Our target is a Mor transcription activator domain-containing protein from Vibrio: MHNQVTINEVNKKLSSINTKKLPERIQFLIDLVGLNDTYLFVSACSGKKLYIPKNPERSKLRKIVSQHALNIISQHFSGEIIEVPKVENFHRLIRNLIIFDWIEQGRTNGEISHAFELSYRQVVNIKKEHHENTLGITS

Our starting nanobody, numbered sequentially along its chain, is: QLQLVESGGGLVQAGGSLRLSCTASGSSGAMGWFRQGPGKEREFVASIAIRRGSTYYVDSVKGRFTISRDNAKNTLYLQMNSLKSEDTAVYYCAAGRSLNEGDFDHWGKGTRVTVSS

Backbone model:
């Protein structure tokens, strides 16, 4: 998470991410429990192998996700060990959404590079992605 | 605006079966069924994720009810078997972004199911 990205900014941008750009395993979790509870789960357990007990009251997720999400995950993955995707998958998309706002505000590549601790080339590549997105091409 | 229209409610004897249908005017991430019995709060029954077909059921109907969808007709079904008097309720079709009941934000008008002894 970049120094310019706060918890409030993450919450605002989370609902705006293009979930089809996330890995299939994250998309599957979003289908089960929704975007917010998936983010909470992935953030708390990023990259770990996690045992999902049959009884949701014995789950490590009990104080991480909503009760509804806990029940769904427990029913679906009961008795399995799952590999939790890395949270960087979310943070990269959220960061880029914030950068797109800065581009629309007319911020320079240097300003973006400094603020987000990205190379100038990385910023150019992100601007290219933004331009492609704004062309409105349906796939 | 997404429109949801339920059908298939009626009177049925305990132990019997009934199938509810819900036609949606558009797409959503998930669809589901809720119910409200006499003097009770509305409660979740079952949901299905549209893209991948994953399902979730409340414990009291698990094994007796089956949620399914006909993608070509954009129609949601709830097959209710081994019906009990406790299943008497108005059944609501719902649509939302995930199987999580907190993500449901579009509702039908409901269809009445009465299970007699």
């Amino acid at each position: 998470m970049h120094n310019q990205v706060t918890i409030n900014e993450v919450n605002k941008k989370l609902s705006s991410i293009n979930t089809k750009k996330l890995p299939e395993r994250i998309q599957f979790l979003i289908d089960l429990v929704g975007l917010n509870d998936t983010y909470l789960f992935v953030s708390a357990c990023s990259g770990k192998k996690l045992y999902i007990p049959k009884n949701p009251e014995r789950s490590k997720l009990r104080k991480i996700v909503s009760q509804h999400a806990l029940n769904i995950i427990s029913q679906h993955f009961s008795g399995e060990i799952i590999e939790v995707p890395k949270v960087e998958n979310f943070h990269r998309l959220i960061r880029n959404l914030i950068i797109f706002d800065w581009i629309e505000q007319g911020r320079t590549n240097g300003e973006i590079s400094h603020a987000f601790e990205l190379s100038y080339r990385q910023v150019v590549n992100i601007k290219k992605e933004h331009h492609e997105n704004t062309l409105g091409i349906t796939s | 605006q997404l429109q949801l229209v339920e059908s298939g409610g009626g009177l049925v004897q305990a132990g019997g079966s009934l199938r509810l249908s819900c036609t949606a005017s558009g797409s959503s991430g998930a669809m589901g069924w809720f119910r409200q019995g006499p003097g009770k709060e509305r409660e979740f029954v079952a949901s299905i994720a549209i893209r991948r077909g994953s399902t979730y059921y409340v414990d009291s109907v698990k094994g007796r009810f089956t949620i399914s969808r006909d993608n070509a007709k954009n129609t949601l079904y709830l097959q209710m078997n081994s019906l009990k008097s406790e299943d008497t309720a108005v059944y609501y079709c719902a649509a939302g972004r995930s199987l999580n009941e907190g993500d449901f934000d579009h509702w039908g008008k409901g269809t009445r199911v009465t299970v007699s002894s």

Every structure and outcome here is a model's prediction, untested by experiment.

The first candidate is R51A+Y56E. Computationally, it binds far less favorably than its parent, the starting design. In that parent, R51 in the binder's CDR2 loop hydrogen-bonds to target Q27, while Y56, just past the loop, lies against target helix residues N71, I72 and Q75. Alanine cannot make that side-chain bond, and glutamate replaces a broad ring with a charge, so either change could be responsible.

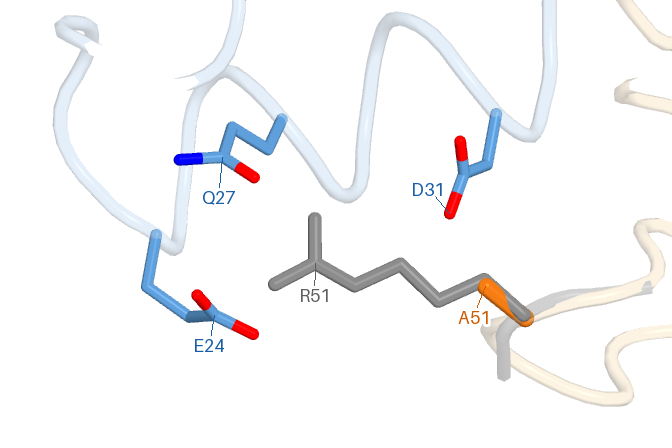
R51A is overlaid on the parent's pose near target E24, Q27 and D31, with the old side chain gray, the new one orange and target residues blue. Throughout, dashed lines are the polar contacts of just the one model drawn; the text goes by what most predictions agree on, which may be fewer bonds.

The binder with Y56R+L99V is a far weaker predicted hit than the parent. In CDR3, L99 rests against target L32 and pairs its backbone with those of target D31 and L32. Valine is shorter and branches closer to the backbone, which may disturb that fit, while arginine removes the ring at 56. No reliable pose emerges to separate these explanations.

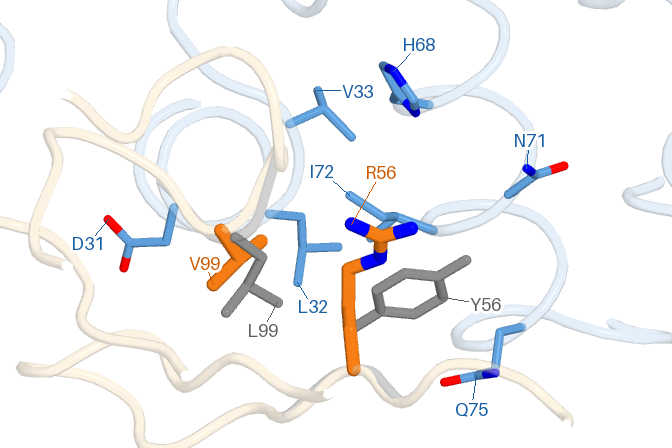
Y56R+L99V is overlaid on the parent's pose near target D31, L32, I72 and Q75.

The T55R+S98I variant is one to drop, with far worse modelled binding. Binder T55 only grazes target Q75, whereas binder S98 hydrogen-bonds to the backbone of G34 in a target loop. Isoleucine has no hydroxyl to offer, and both changes add bulk that may not fit.

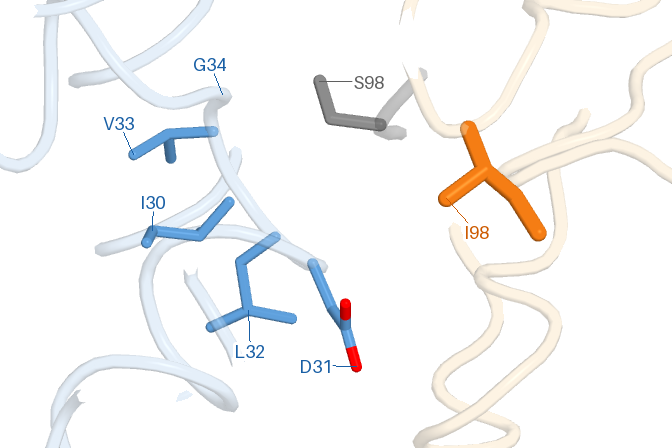
S98I is overlaid on the parent's pose beside target I30 through G34.

As far as predicted binding goes, L99N+D103S is strongly detrimental. D103, in CDR3, merely brushes target V33 and G34. The likelier problem is a polar asparagine where leucine met the hydrophobic target L32, though the pair cannot establish that.

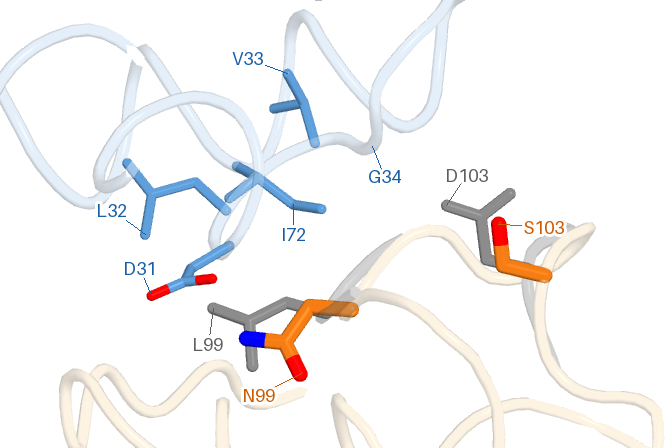
L99N+D103S is overlaid on the parent's pose near target L32, V33 and G34.

Computationally, the binder carrying S54T+L99A binds far less favorably than the parent. S54, in CDR2, has only glancing contact with target F28 and L32, and threonine adds a methyl group there. Alanine at 99 could in principle keep the backbone bonds, but it gives up most of leucine's packing surface, a plausible cost.

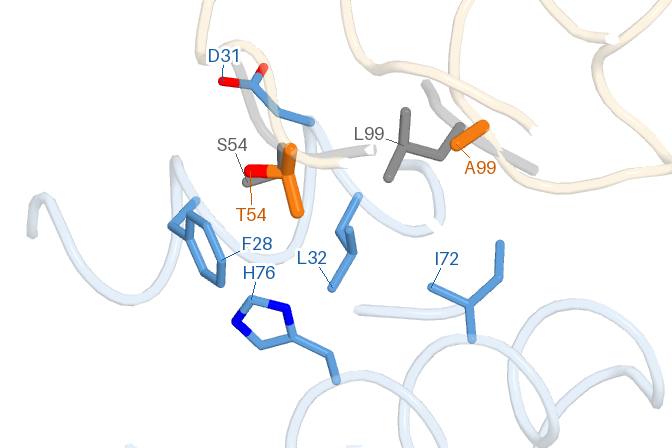
S54T+L99A is shown with target F28, D31, L32, I72 and H76.

With R97E+L99P, we get a much weaker predicted hit than the parent. Binder R97 has no lasting target contact, although reversing its charge could affect CDR3. Proline at 99 lacks an amide hydrogen and restricts the backbone just where it pairs with target D31 and L32, so it seems poorly suited.

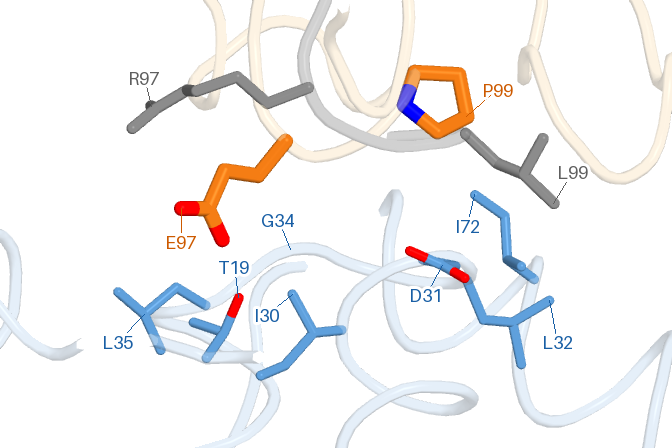
R97E+L99P is shown with target D31, L32, G34 and I72.

The Y56R+N100L variant is dropped, as it is predicted to bind far worse. In the parent, N100 pairs backbones with target L32, sits against target V33, and hydrogen-bonds to that valine's backbone and to target D37. Leucine is similar in size but cannot form side-chain hydrogen bonds. The ring at binder position 56 goes too, so we cannot divide the blame.

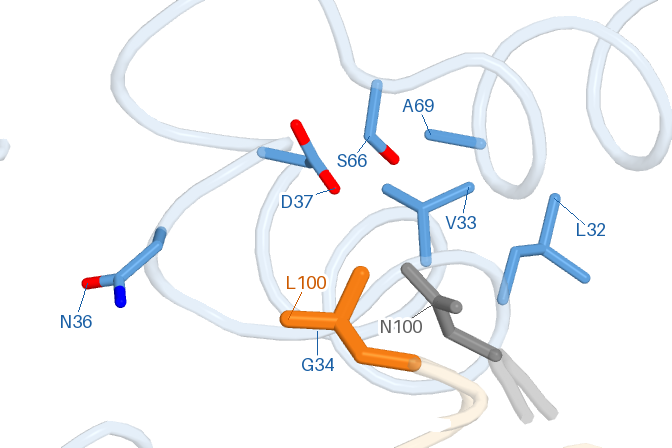
N100L is overlaid on the parent's pose near target L32, V33 and D37.

For modelled binding, E101D+D103N is highly detrimental. Binder E101 both leans on and hydrogen-bonds to H68 in a target helix. Aspartate keeps the charge but is a carbon shorter, so it may not reach. The accompanying change removes a charge at the interface's edge, and its share is unknown.

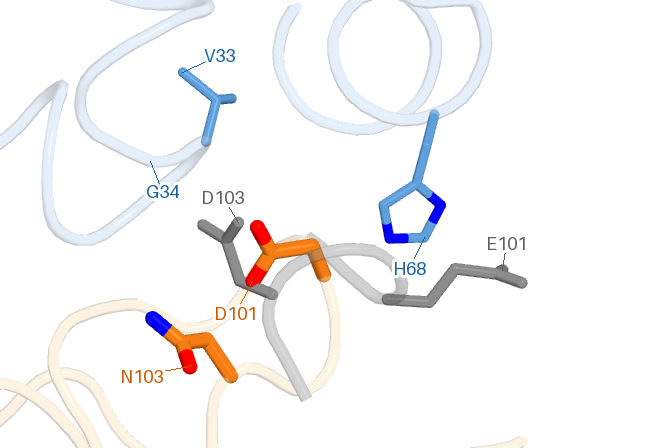
E101D+D103N is shown with target V33, G34 and H68.

Computationally, the binder carrying G29D+R52N binds more favorably than the parent and takes its place. Position 29, in CDR1, makes no persistent target contact before or after. At binder position 52, salt bridges to target E24 and D31 give way to a hydrogen bond to D31, while packing against target F28 remains.

Elsewhere, binder R51 gains a bond to the backbone of target Q27 and binder S98 settles against target D31, though binder Y57 loses its backbone bond to target Q75. A compact polar residue may suit this spot better than a long charged one, but G29D could contribute indirectly.

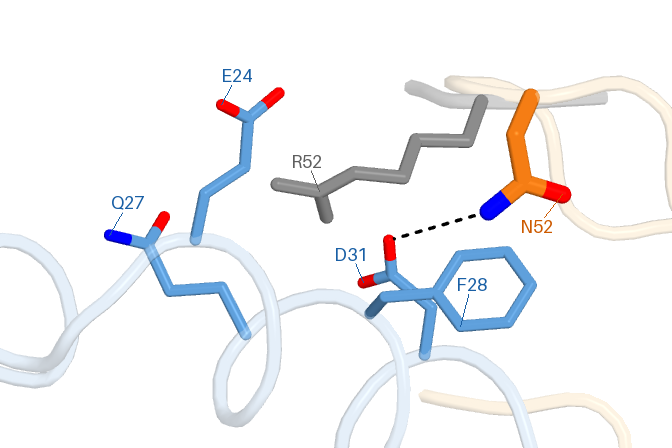
R52N is shown with target E24, Q27, F28 and D31.

The binder with A49H+D103N is a stronger predicted hit than the parent, so both changes carry forward. In CDR2, A49 scarcely reaches target D31, whereas histidine lies against it and forms a hydrogen bond. Position 103 still only skims target V33 and G34.

Binder Y57 regains its bond to target Q75, while binder R51 loses its bond to the backbone of target Q27, and binder S98 lets go of target V33 and G34. The histidine contact is an attractive explanation, although it is not tested alone.

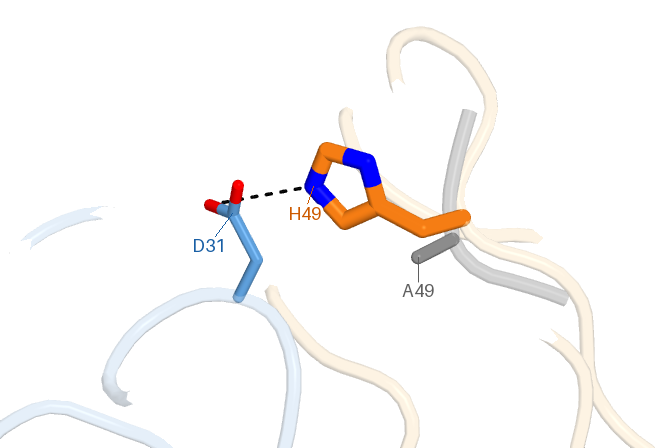
A49H is shown with target D31.

The H49A+L99A variant is one to discard, with far worse computed binding. It removes both the histidine engaging target D31 and the leucine that, in this parent, touches target L32 and I72. Two small methyl groups probably leave those surfaces poorly covered.

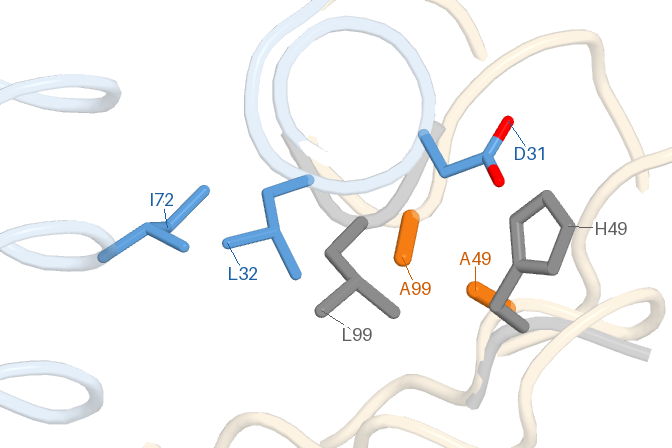
H49A+L99A is overlaid on the parent's pose near target D31, L32 and I72.

As far as predicted binding goes, S54G+S98N is strongly detrimental. Binder S54 lightly brushes target F28, L32 and H76, and binder S98 sits against target D31. Glycine may loosen CDR2, or asparagine may crowd the target, but these modest contacts do not clearly explain so large a loss.

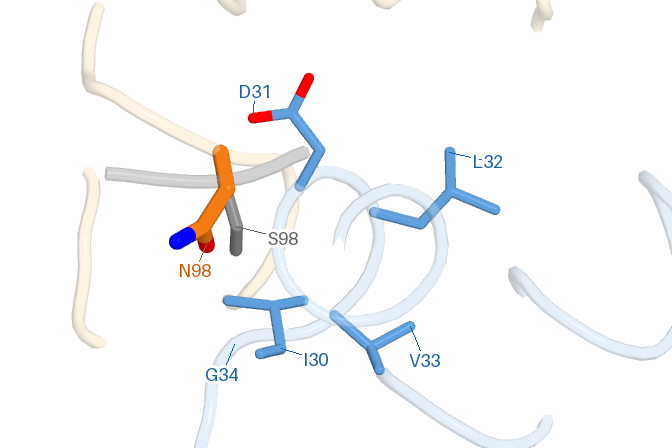
S98N is shown beside target I30 through G34.

Computationally, the binder carrying N52D+Y56R binds much less favorably than the parent. Binder N52 hydrogen-bonds to target D31, and aspartate would replace that donor with a like charge. Arginine again removes the ring lying along target N71, I72 and Q75. Repulsion and lost packing are both plausible causes.

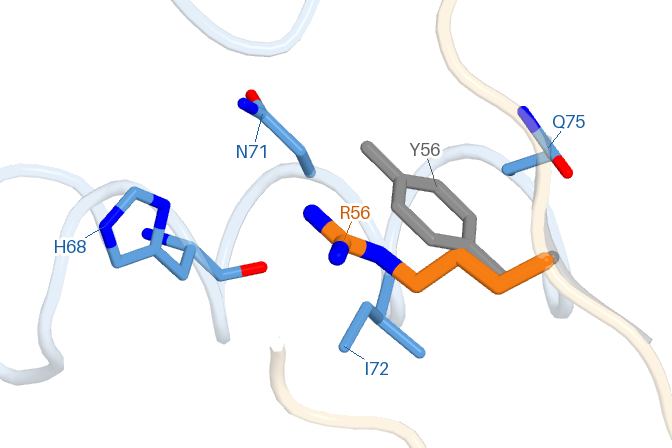
Y56R is overlaid on the parent's pose near target H68, N71, I72 and Q75.

With N52H+N103D, we get a stronger predicted hit, which becomes the parent. Histidine at 52 keeps the contact with target F28 and the hydrogen bond to target D31, and now also presses against that aspartate. Binder position 103 returns to its starting residue, grazing target V33, G34 and L35, and binder S98 recovers its bond to the backbone of target G34. A ring that can donate a hydrogen bond seems suited to this aromatic and acidic patch, though either change may contribute.

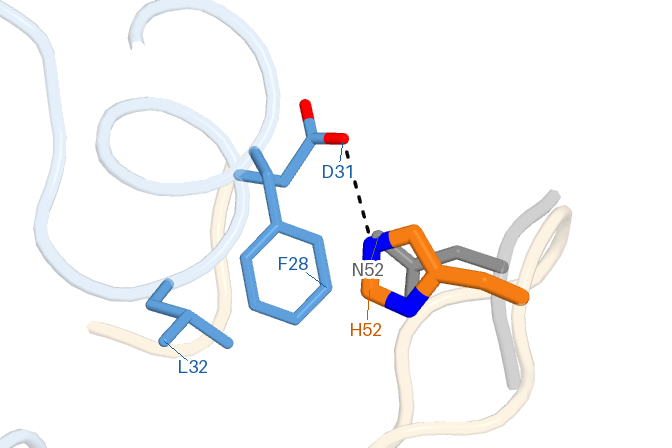
N52H is shown with target F28, D31 and L32.

The S54L+N100H variant is dropped, with far worse predicted binding than the parent. Binder N100 nestles against target V33 and I72 while hydrogen-bonding to target D37 and the backbones of target L32 and V33. Histidine is also polar, but its larger ring may not fit that network. Leucine adds bulk where binder S54 only skims target F28, L32 and H76, so crowding is possible at either site.

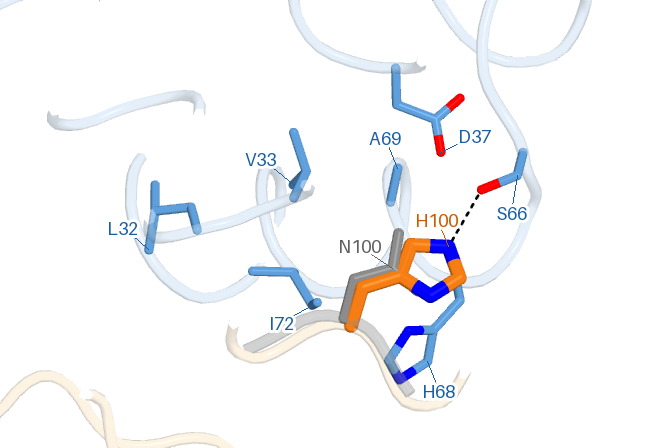
N100H is shown with target L32, V33, D37 and I72.

As far as computed binding goes, H52R+D103Y is strongly detrimental. It swaps the ring fitted against target F28 and D31 for a long, flexible side chain, and adds a bulky tyrosine at the interface's edge. Arginine makes salt bridges from position 52 in the starting design, so it is not inherently excluded. It may fit less well alongside binder H49, or the tyrosine may be the trouble.

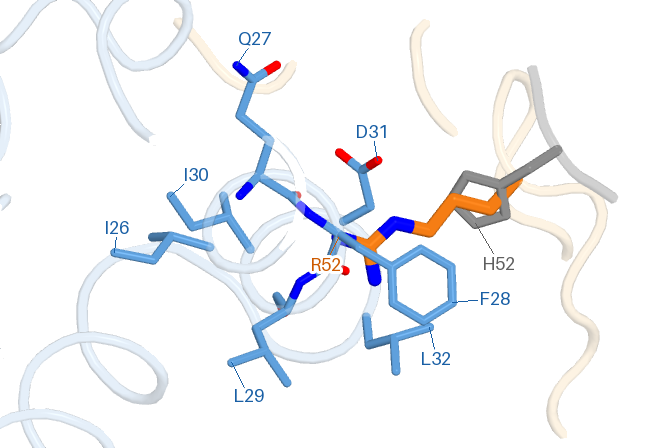
H52R is overlaid on the parent's pose near target Q27, F28, D31 and L32.

Our best design overall carries G29D+A49H+R52H relative to the start and is predicted to bind far better, with moderate confidence in its modelled interface. Its sequence is: QLQLVESGGGLVQAGGSLRLSCTASGSSDAMGWFRQGPGKEREFVASIHIRHGSTYYVDSVKGRFTISRDNAKNTLYLQMNSLKSEDTAVYYCAAGRSLNEGDFDHWGKGTRVTVSS

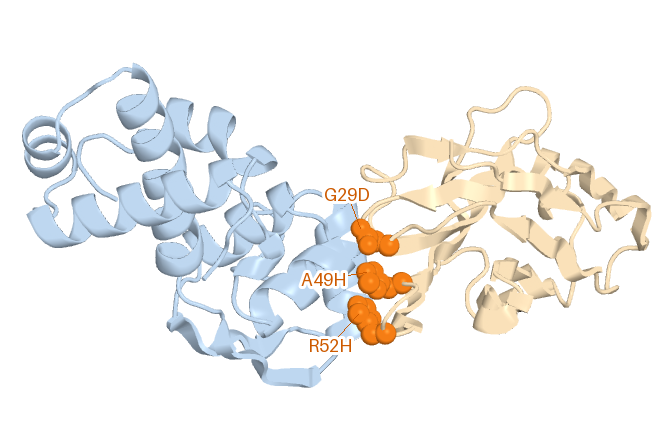
The whole final complex is shown with the target pale blue, the binder pale orange and the side chains that differ from the start as orange spheres.

So what does this target want from a binder? The predictions favor a CDR3 whose backbone pairs with target D31 and L32, with leucine at binder position 99 covering target L32 and I72, and asparagine at 100 bonding to target V33 and D37. On either side, they favor a small hydroxyl at 98 for the backbone of target G34 and glutamate's reach at 101 for target H68. Around CDR2, they favor histidines at binder positions 49 and 52 that lie against and hydrogen-bond to target D31, the second also meeting target F28. Binder R51 adds a salt bridge to that same aspartate, and the ring of binder Y56 spans target N71, I72 and Q75, with binder Y57 and K62 also engaging that glutamine.

The predictions disfavor a charge at binder position 56, an acid at 52, extra bulk at 98, a shorter or polar residue or proline at 99, leucine or histidine at 100, and a shorter acid at 101. Because every candidate carries two changes, each of these preferences remains an inference.